# Greasy Patch, Positive Rim: Fitting a Nanobody to an HTH HARE-Type Domain

How does one small protein hold a surface that is oily in one place and positively charged in the next? An oily patch wants side chains that escape water. Lysines and arginines want negative charge, or polar partners for the backbone around them. A binder here has to satisfy both at once, with a few loops.

The target is an HTH HARE-type domain-containing protein from the Parcubacteria group, and the binder is a nanobody, a single antibody domain. Every structure and every outcome below is computed by a structure prediction model; no assay has tested any of it.

Target sequence: MNKQAEGLVNQIKGLIDELAQMTDSSSKKVNSKGASTVEKTKGAIGGLNILLKEGFFDTPQDLSSVLKKLQEIGRYYPRPSVAMNLLNLTKKRILTRIKNKTTKGWQYVIHK

Starting nanobody: EVQLVESGGGLVQAGGSLRLSCVASGIDIKYDTLAWYRQPPGNERDWVATITIQGTTYADSVKGRFTVSRDNAKNTLYLQMNSLEPEDTATYYCWDEDYVIWGQGTLVTVSS

This is the structural model for those sequences.
């Protein structure tokens, strides 16, 4: 396994750990959404969950807009990390992505 | 099945030049946002340059020395590196933002 794959695997393992905490909290120790939200604020997925709850993705948003909004709430993440987490959210059907016909860039919006 | 494969790294003396290639397979990069990142030994990945259909941008540390380009017929991204300095020593990674995928990296060592 090359260095690139190892780096991606480590990022994925971090996200899996956050999801595992959420699952465990739901089954026994999660008594409120606030506690689960605090646990999920680690890493880029934590910032994205805040934006989801605030309705930021009710309208289509490109990656630059997502990064700008995260910075506005004090969250600074590498652009590739945010891109990876957005794609993961689309794979989970929490978001969907739409290709802009003119710029050819992706926009992310809540999955309906 | 989707891969980015970098090549062209090696050992070069300060003041020298190298051209890195990143060949994409399983995807068409024609309209993608593509970038080069580099990871110096013991450090995090740093952004180097980005190319989109609108143009190119560069980190301040490489402006005027590095040129990113793409050849759509060969489905290949390039990084021309001139006037290399020892601080350019790093593993260089190709990144496709649209598909959220990294290449495996190619090592560049610049000796004084």

Nanobody residues are numbered sequentially along the chain shown, not by an antibody scheme.

On the target, helix residues L63, R79, P80, A83, M84 and L87 lie near strand residues R97, K99, K104, G105 and W106, with T102 and T103 in a loop. In the starting model, the binder's CDR3 does much of the work: V100 sits against A83, M84 and L87, E97 forms a salt bridge with R79 and also touches L63, and W95 meets P80. Framework residues Y37 and W102 also rest on P80. Y31 in CDR1 and I53 in CDR2 cover K104, and I53 reaches T103.

Each mutant is compared with the template, the best design so far. A mutant predicted to bind more tightly becomes the new template; otherwise the template stays.

## Y31F + D98N

What happens when Y31 in CDR1 loses its hydroxyl and D98 in CDR3 trades its negative charge for a neutral amide?

Result: the double mutant is predicted to bind more tightly, and both swaps enter the template. F31 still covers the target's K104. D98 had a backbone hydrogen bond to R97 and contact with W106; N98 instead uses its side chain to hydrogen-bond the backbone of K104, and its own backbone bonds to W106. The neutral amide probably suits this polar strand edge, but the swaps are not separated.

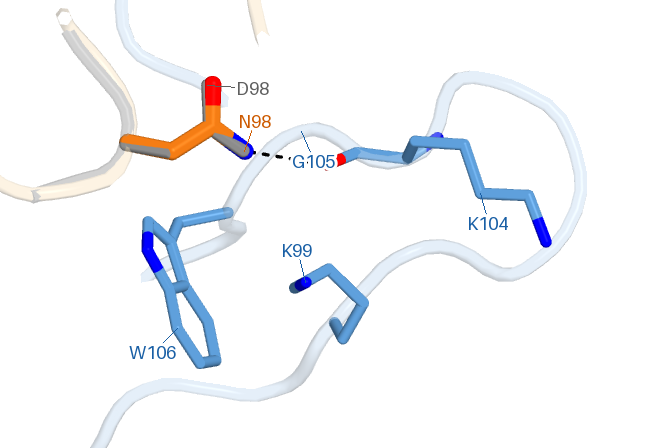
Close-up of D98N, with the old side chain gray, the new one orange, and target residues K99, K104, G105 and W106 blue. Each close-up shows one of several predicted models, with close polar atoms joined by dashes; a bond that most other predictions lack is treated as absent in the text.

## F31L + V100G

Can CDR1 give up its aromatic ring for leucine while V100, in CDR3, gives up its side chain altogether?

Result: predicted binding is far weaker. The model offers no trustworthy pose, so the new contacts cannot be read. What is at stake is clearer: F31 lies on K104, and V100 fills the oily patch of A83, M84 and L87. Glycine has no side chain to put there, a likely part of the loss, though F31L may share it.

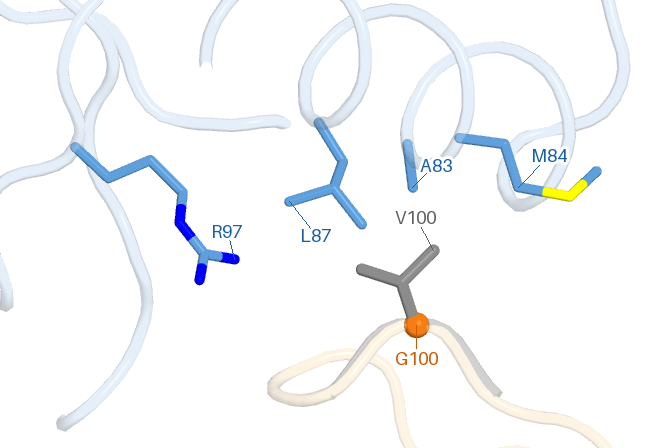
Close-up of V100G, showing target residues A83, M84, L87 and R97.

## Q54Y + N98G + V100T

Now three swaps together: a larger aromatic at Q54 in CDR2, no side chain at N98, and a more polar one at V100. Does the interface tolerate them?

Result: this mutant is expected to hurt binding badly, again without a reliable pose. In the template, Q54 only grazes T103, whereas N98 bonds to K104 and W106 and V100 covers A83, M84 and L87. Glycine cannot supply N98's side-chain bond, and threonine is less oily than valine. Either could matter; the trio cannot say which does.

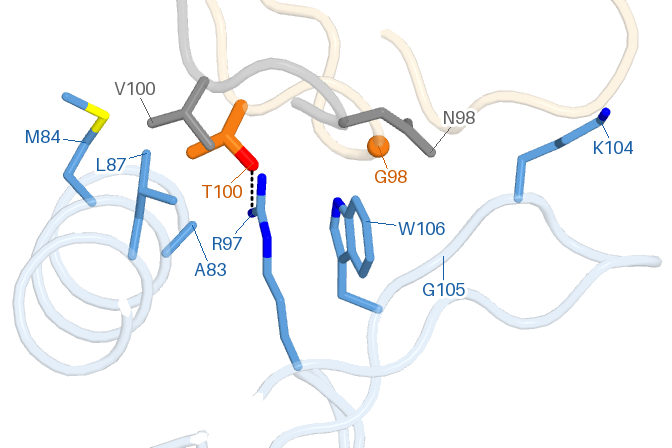
Close-up of V100T and N98G, showing target residues A83, M84, L87, R97, K104, G105 and W106.

## I53V

How much does one methylene group matter in CDR2, where I53 becomes the slightly shorter V53?

Result: predicted binding is about unchanged, and the template keeps I53. Isoleucine touches both T103 and K104; valine keeps only K104 as the pose shifts. The two side chains are similarly oily, which may be why the trade comes out even.

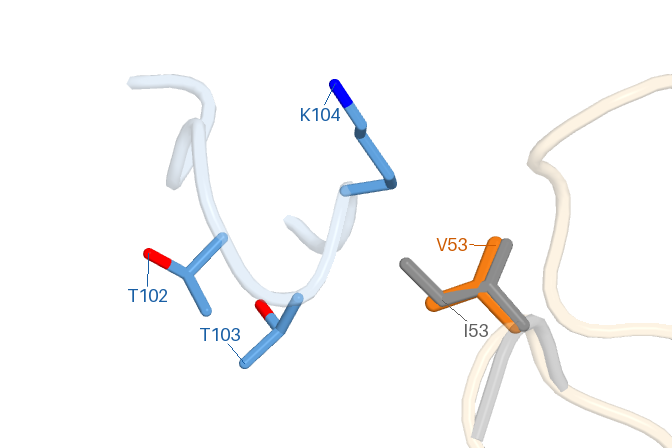
Close-up of I53V, showing target residues T102, T103 and K104.

## I53N + N98H + V100Y

What if CDR2 turns polar at I53, while CDR3 takes a histidine at N98 and a large aromatic at V100?

Result: predicted binding is far weaker, with no dependable pose to inspect. The swaps put three template contacts at risk: I53 on T103 and K104, N98's bonds to K104 and W106, and V100's hold on A83, M84 and L87. Asparagine is a poor replacement for an oily side chain, but nothing here shows which swap does the damage.

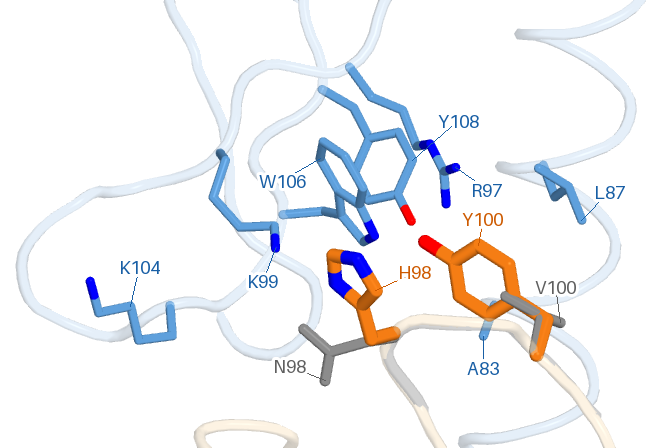
Close-up of V100Y and N98H, showing target residues A83, L87, R97, K99, K104, W106 and Y108.

## Q54Y

Q54 sits at the edge of the interface in CDR2. On its own, does a tyrosine there find something to hold?

Result: it does find a partner, yet the mutant is predicted to bind far more weakly. Q54 makes only slight contact with the target's T103, while Y54 gains a side-chain hydrogen bond to the backbone of T102. The pose shifts as well. The listed contacts do not explain so large a loss, a reminder that one added bond need not improve the whole.

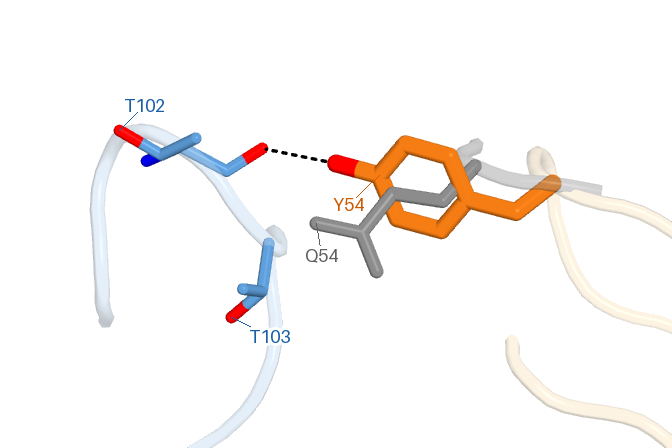
Close-up of Q54Y, showing target residues T102 and T103.

## I53F + E97F

Could more aromatic surface help, with phenylalanine replacing both I53 in CDR2 and E97 in CDR3?

Result: this pair is expected to hurt binding severely, and its pose is not reliable. E97 pairs its negative charge with R79 and also touches L63; I53 covers T103 and K104. Phenylalanine carries no charge, so it cannot replace the salt bridge. That is a plausible cause, although I53F is not ruled out.

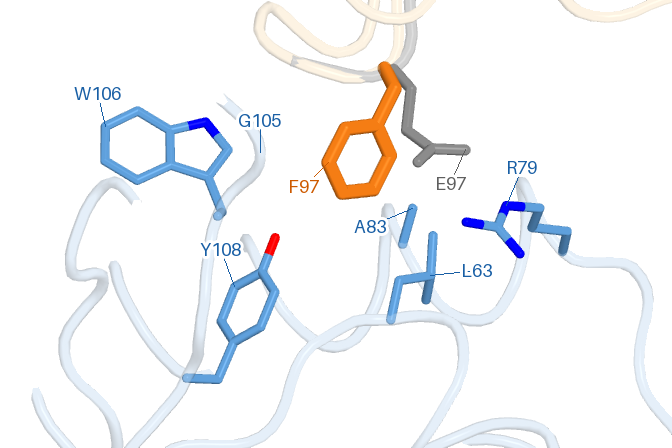
Close-up of E97F, showing target residues L63, R79, A83, G105, W106 and Y108.

## F31I + I53L + V100L

All three of these swaps keep an oily side chain and change its shape. Is oiliness alone enough?

Result: predicted binding is far weaker, in a different pose. I31 touches T103 as well as K104, but L53 loses steady contact with the target, and L100 keeps only L87 where V100 also held A83 and M84. The likely lesson is that shape counts as well as oiliness, though the blame stays shared.

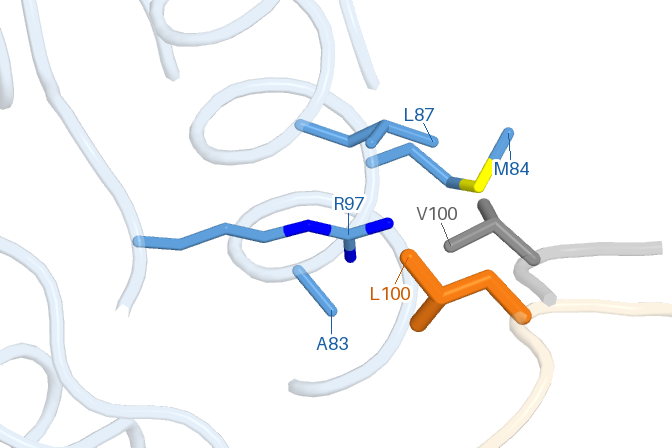
Close-up of V100L, showing target residues A83, M84, L87 and R97.

## F31Y + I53V + Q54E

What do a restored hydroxyl at position 31, a trimmed I53 and a negative charge at Q54 do together?

Result: the mutant is predicted to bind more weakly. Y31 stays on K104, as F31 did. V53, however, loses steady contact with T103 and K104, and E54 loses even Q54's slight touch on T103. The added charge finds no listed partner. Weaker CDR2 contact fits the outcome, without singling out a swap.

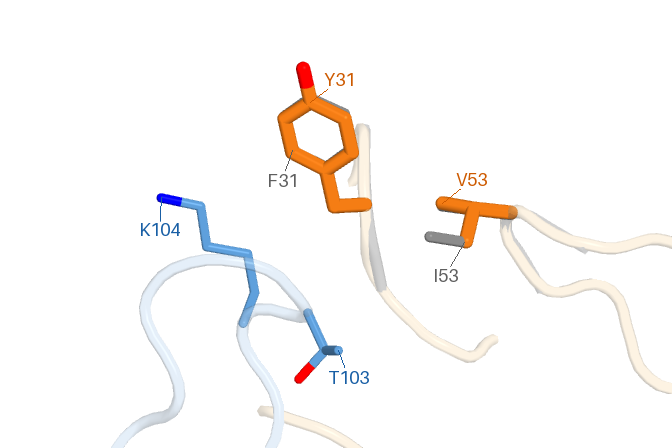
Close-up of F31Y and I53V, showing target residues T103 and K104.

## I53V + N98S + V100L

Here valine replaces I53, a shorter polar side chain replaces N98, and leucine replaces V100. Are these substitutes close enough?

Result: predicted binding is far weaker. V53 has no steady contact. S98 keeps the backbone bond to W106 but loses the side-chain bond to the backbone of K104. L100 touches L87 and no longer A83 or M84. Each position gives something up, so the loss is probably shared, in proportions nobody can read from this mutant.

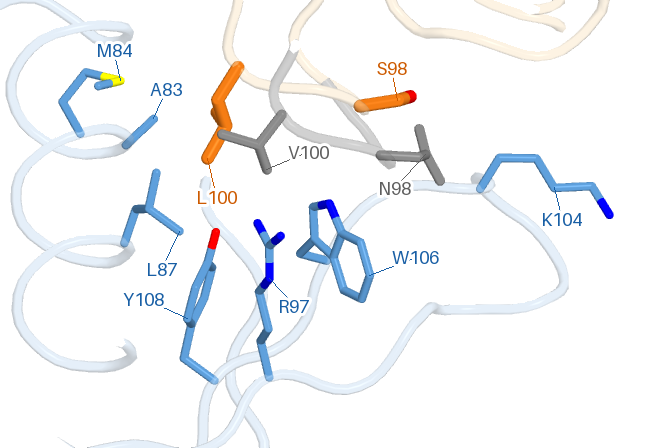
Close-up of V100L and N98S, showing target residues A83, M84, L87, R97, K104, W106 and Y108.

## T33I

T33, in CDR1, has no steady contact with the target. Can an oilier isoleucine make the position useful?

Result: yes, this single swap is expected to help, and I33 joins the template. The new side chain makes light contact with T103 and G105 as the pose shifts. Its extra oily surface may favor burial there, but such faint contacts explain the gain only in part. In the new template, I53 touches K104 alone.

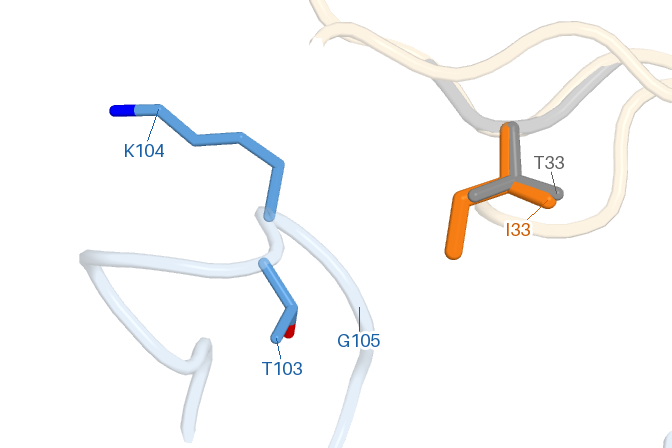
Close-up of T33I, showing target residues T103, K104 and G105.

## I33F + I53T + N98G

If isoleucine works at position 33, does a bulkier phenylalanine, alongside a polar I53T and a bare N98G?

Result: predicted binding is weaker, and the pose is different. F33 leaves T103 and G105 for R79. T53 keeps K104 and adds a side-chain hydrogen bond to the backbone of T103. G98 loses the bonds to K104 and W106, making a backbone bond to R97 instead. Losing the asparagine side chain may outweigh the new contacts, but the three swaps are entangled.

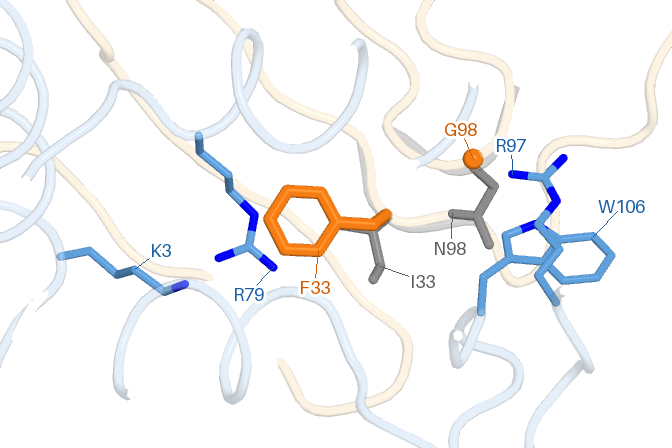
Close-up of N98G and I33F, showing target residues K3, R79, R97 and W106.

## E97N

E97 and asparagine are both polar, but only glutamate is negatively charged. Does the charge matter?

Result: it appears to matter a great deal, since this single swap leaves predicted binding far weaker. The template's E97 forms a salt bridge with R79 and touches L63. Neutral asparagine cannot form that charge pair, the likeliest reason for the loss, although the mutant's pose is too uncertain to confirm it.

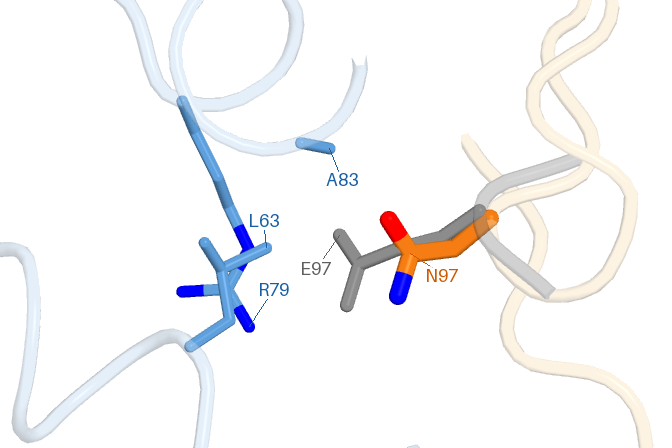
Close-up of E97N, showing target residues L63, R79 and A83.

## V100S

Can a small, polar serine stand in for V100 at the oily patch?

Result: the mutant is predicted to bind far more weakly. V100 covers A83, M84 and L87, and serine offers less oily surface to do the same. No trustworthy pose shows where S100 goes, but this time the swap is alone, so the predicted loss belongs to it.

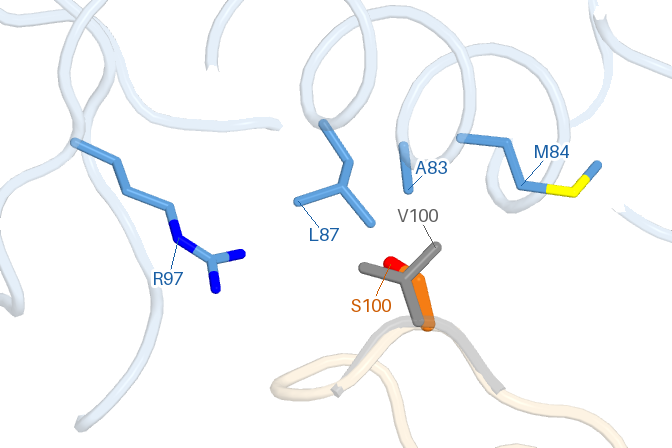
Close-up of V100S, showing target residues A83, M84, L87 and R97.

## I53T + E97L + I101L

What if E97 becomes oily, I53 becomes polar, and I101, a CDR3 residue without steady target contact, becomes leucine?

Result: predicted binding is far weaker, with no reliable pose. I53 had covered K104, and E97 had held R79 and L63. Leucine might still suit L63, but it has no charge to offer R79. That is a reasonable suspect, not an isolated cause.

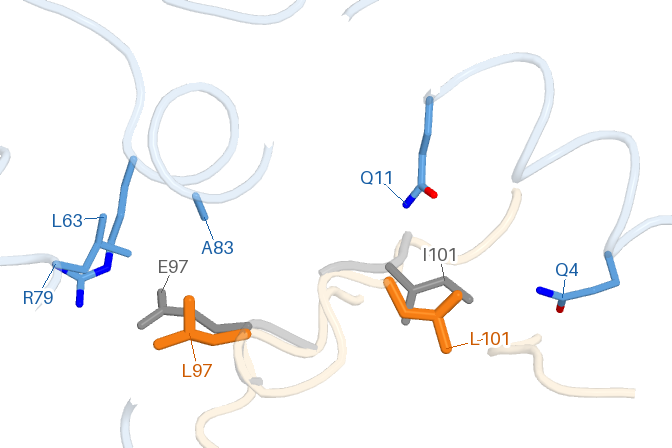
Close-up of E97L and I101L, showing target residues Q4, Q11, L63, R79 and A83.

## V100Y

Tyrosine is large and aromatic, with a polar hydroxyl. Does it suit V100's place when nothing else changes?

Result: predicted binding is about the same, so V100 stays in the template. Y100 keeps A83, M84 and L87, adds contact with R97 and W106, and hydrogen-bonds to R97 and Y108. Its ring probably preserves the oily contact, yet the longer contact list brings no predicted gain.

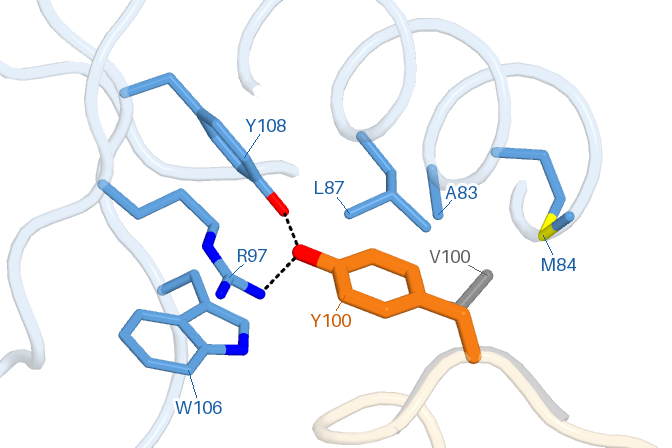
Close-up of V100Y, showing target residues A83, M84, L87, R97, W106 and Y108.

## I53L

Leucine has the same atoms as isoleucine, branched differently. Does I53 in CDR2 notice?

Result: the mutant is predicted to bind more weakly. Both side chains touch K104, so the listed contact does not explain the loss. The pose is different, however, and the changed shape may be what disturbs it.

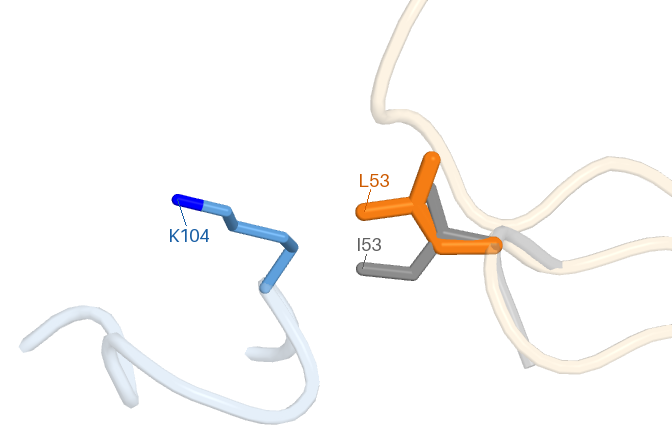
Close-up of I53L, showing target residue K104.

## F31N + D32H

Now CDR1 turns more polar: asparagine replaces F31, and histidine replaces the negatively charged D32 beside it. Is that an improvement?

Result: predicted binding is weaker. N31 remains on K104, as F31 was, and neither D32 nor H32 has steady contact with the target. W95 even gains contact with A83. These contacts leave the loss unexplained, and the pair does not reveal which swap causes it.

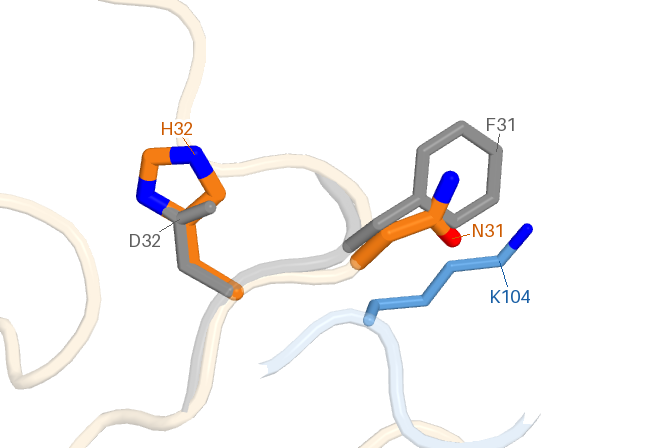
Close-up of F31N and D32H, showing target residue K104.

## F31N + I53V + Y99T

Asparagine returns at F31, this time with valine at I53 and a smaller threonine at Y99 in CDR3. Does the new company change the answer?

Result: predicted binding is stronger, and all three swaps enter the template. N31 touches K104 only lightly, but V53 covers both T103 and K104 where I53 had K104 alone. T99 grazes L87, which Y99 did not, and W95 gains A83. The compact V53 may fit this pose better, but the credit belongs to the trio.

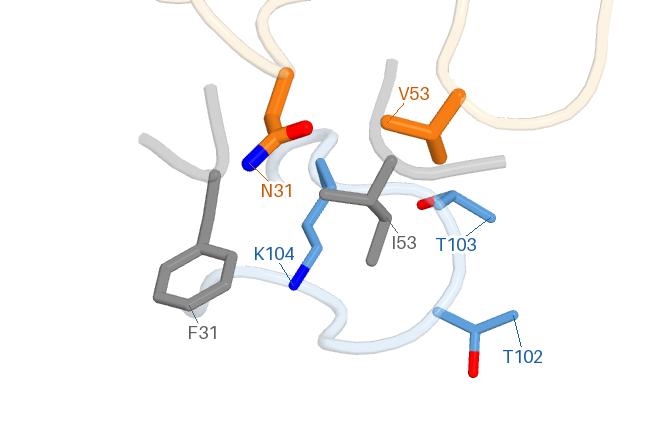
Close-up of I53V and F31N, showing target residues T102, T103 and K104.

## The design that results

The best design overall is this template, predicted to bind far more tightly than the starting nanobody. It carries Y31N, T33I, I53V, D98N and Y99T.

Final nanobody: EVQLVESGGGLVQAGGSLRLSCVASGIDIKNDILAWYRQPPGNERDWVATITVQGTTYADSVKGRFTVSRDNAKNTLYLQMNSLEPEDTATYYCWDENTVIWGQGTLVTVSS

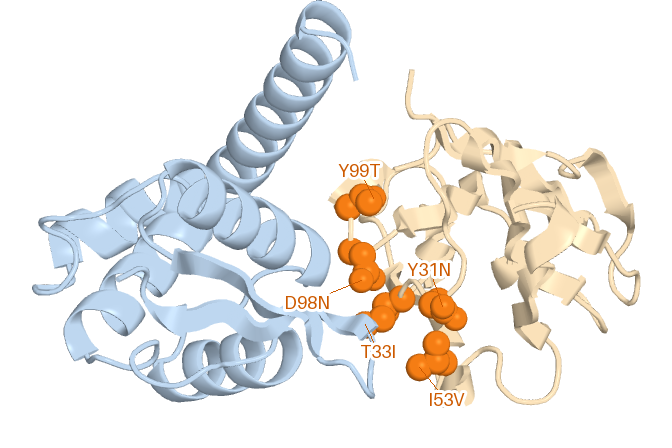
The whole final complex, with the target pale blue, the binder pale orange, and the side chains that differ from the start as orange spheres.

## What this target wants from a binder

The predictions favor a CDR3 that serves both halves of the site. At position 100, facing A83, M84 and L87, they favor valine, with tyrosine a near equal when swapped alone. Serine is predicted to be far worse, and glycine, threonine and leucine appear only in losing combinations. At position 97 they favor glutamate, whose charge answers R79; asparagine alone is costly, and phenylalanine and leucine fail in company.

At position 98, asparagine has the best predicted support, bonding to the backbone of K104 and to W106. Glycine, serine and histidine all sit in weaker mutants, though never alone. At position 53, a compact, branched, oily side chain works: valine matches isoleucine in one template and belongs to the winning trio in another, while leucine alone is weaker.

Isoleucine at position 33 helps by itself. Position 31 is less settled, because asparagine appears in both a weaker and a stronger mutant. Position 54 is best left as glutamine, since tyrosine alone is predicted to hurt badly despite its new bond. Y37, W95 and W102 gather around P80, with W95 also reaching R79 and A83; they are never varied, so only their contacts argue for keeping them.

The broad advice is to keep the oily patch covered, keep a negative charge facing R79, and be wary of counting contacts: several mutants gain them without any predicted benefit.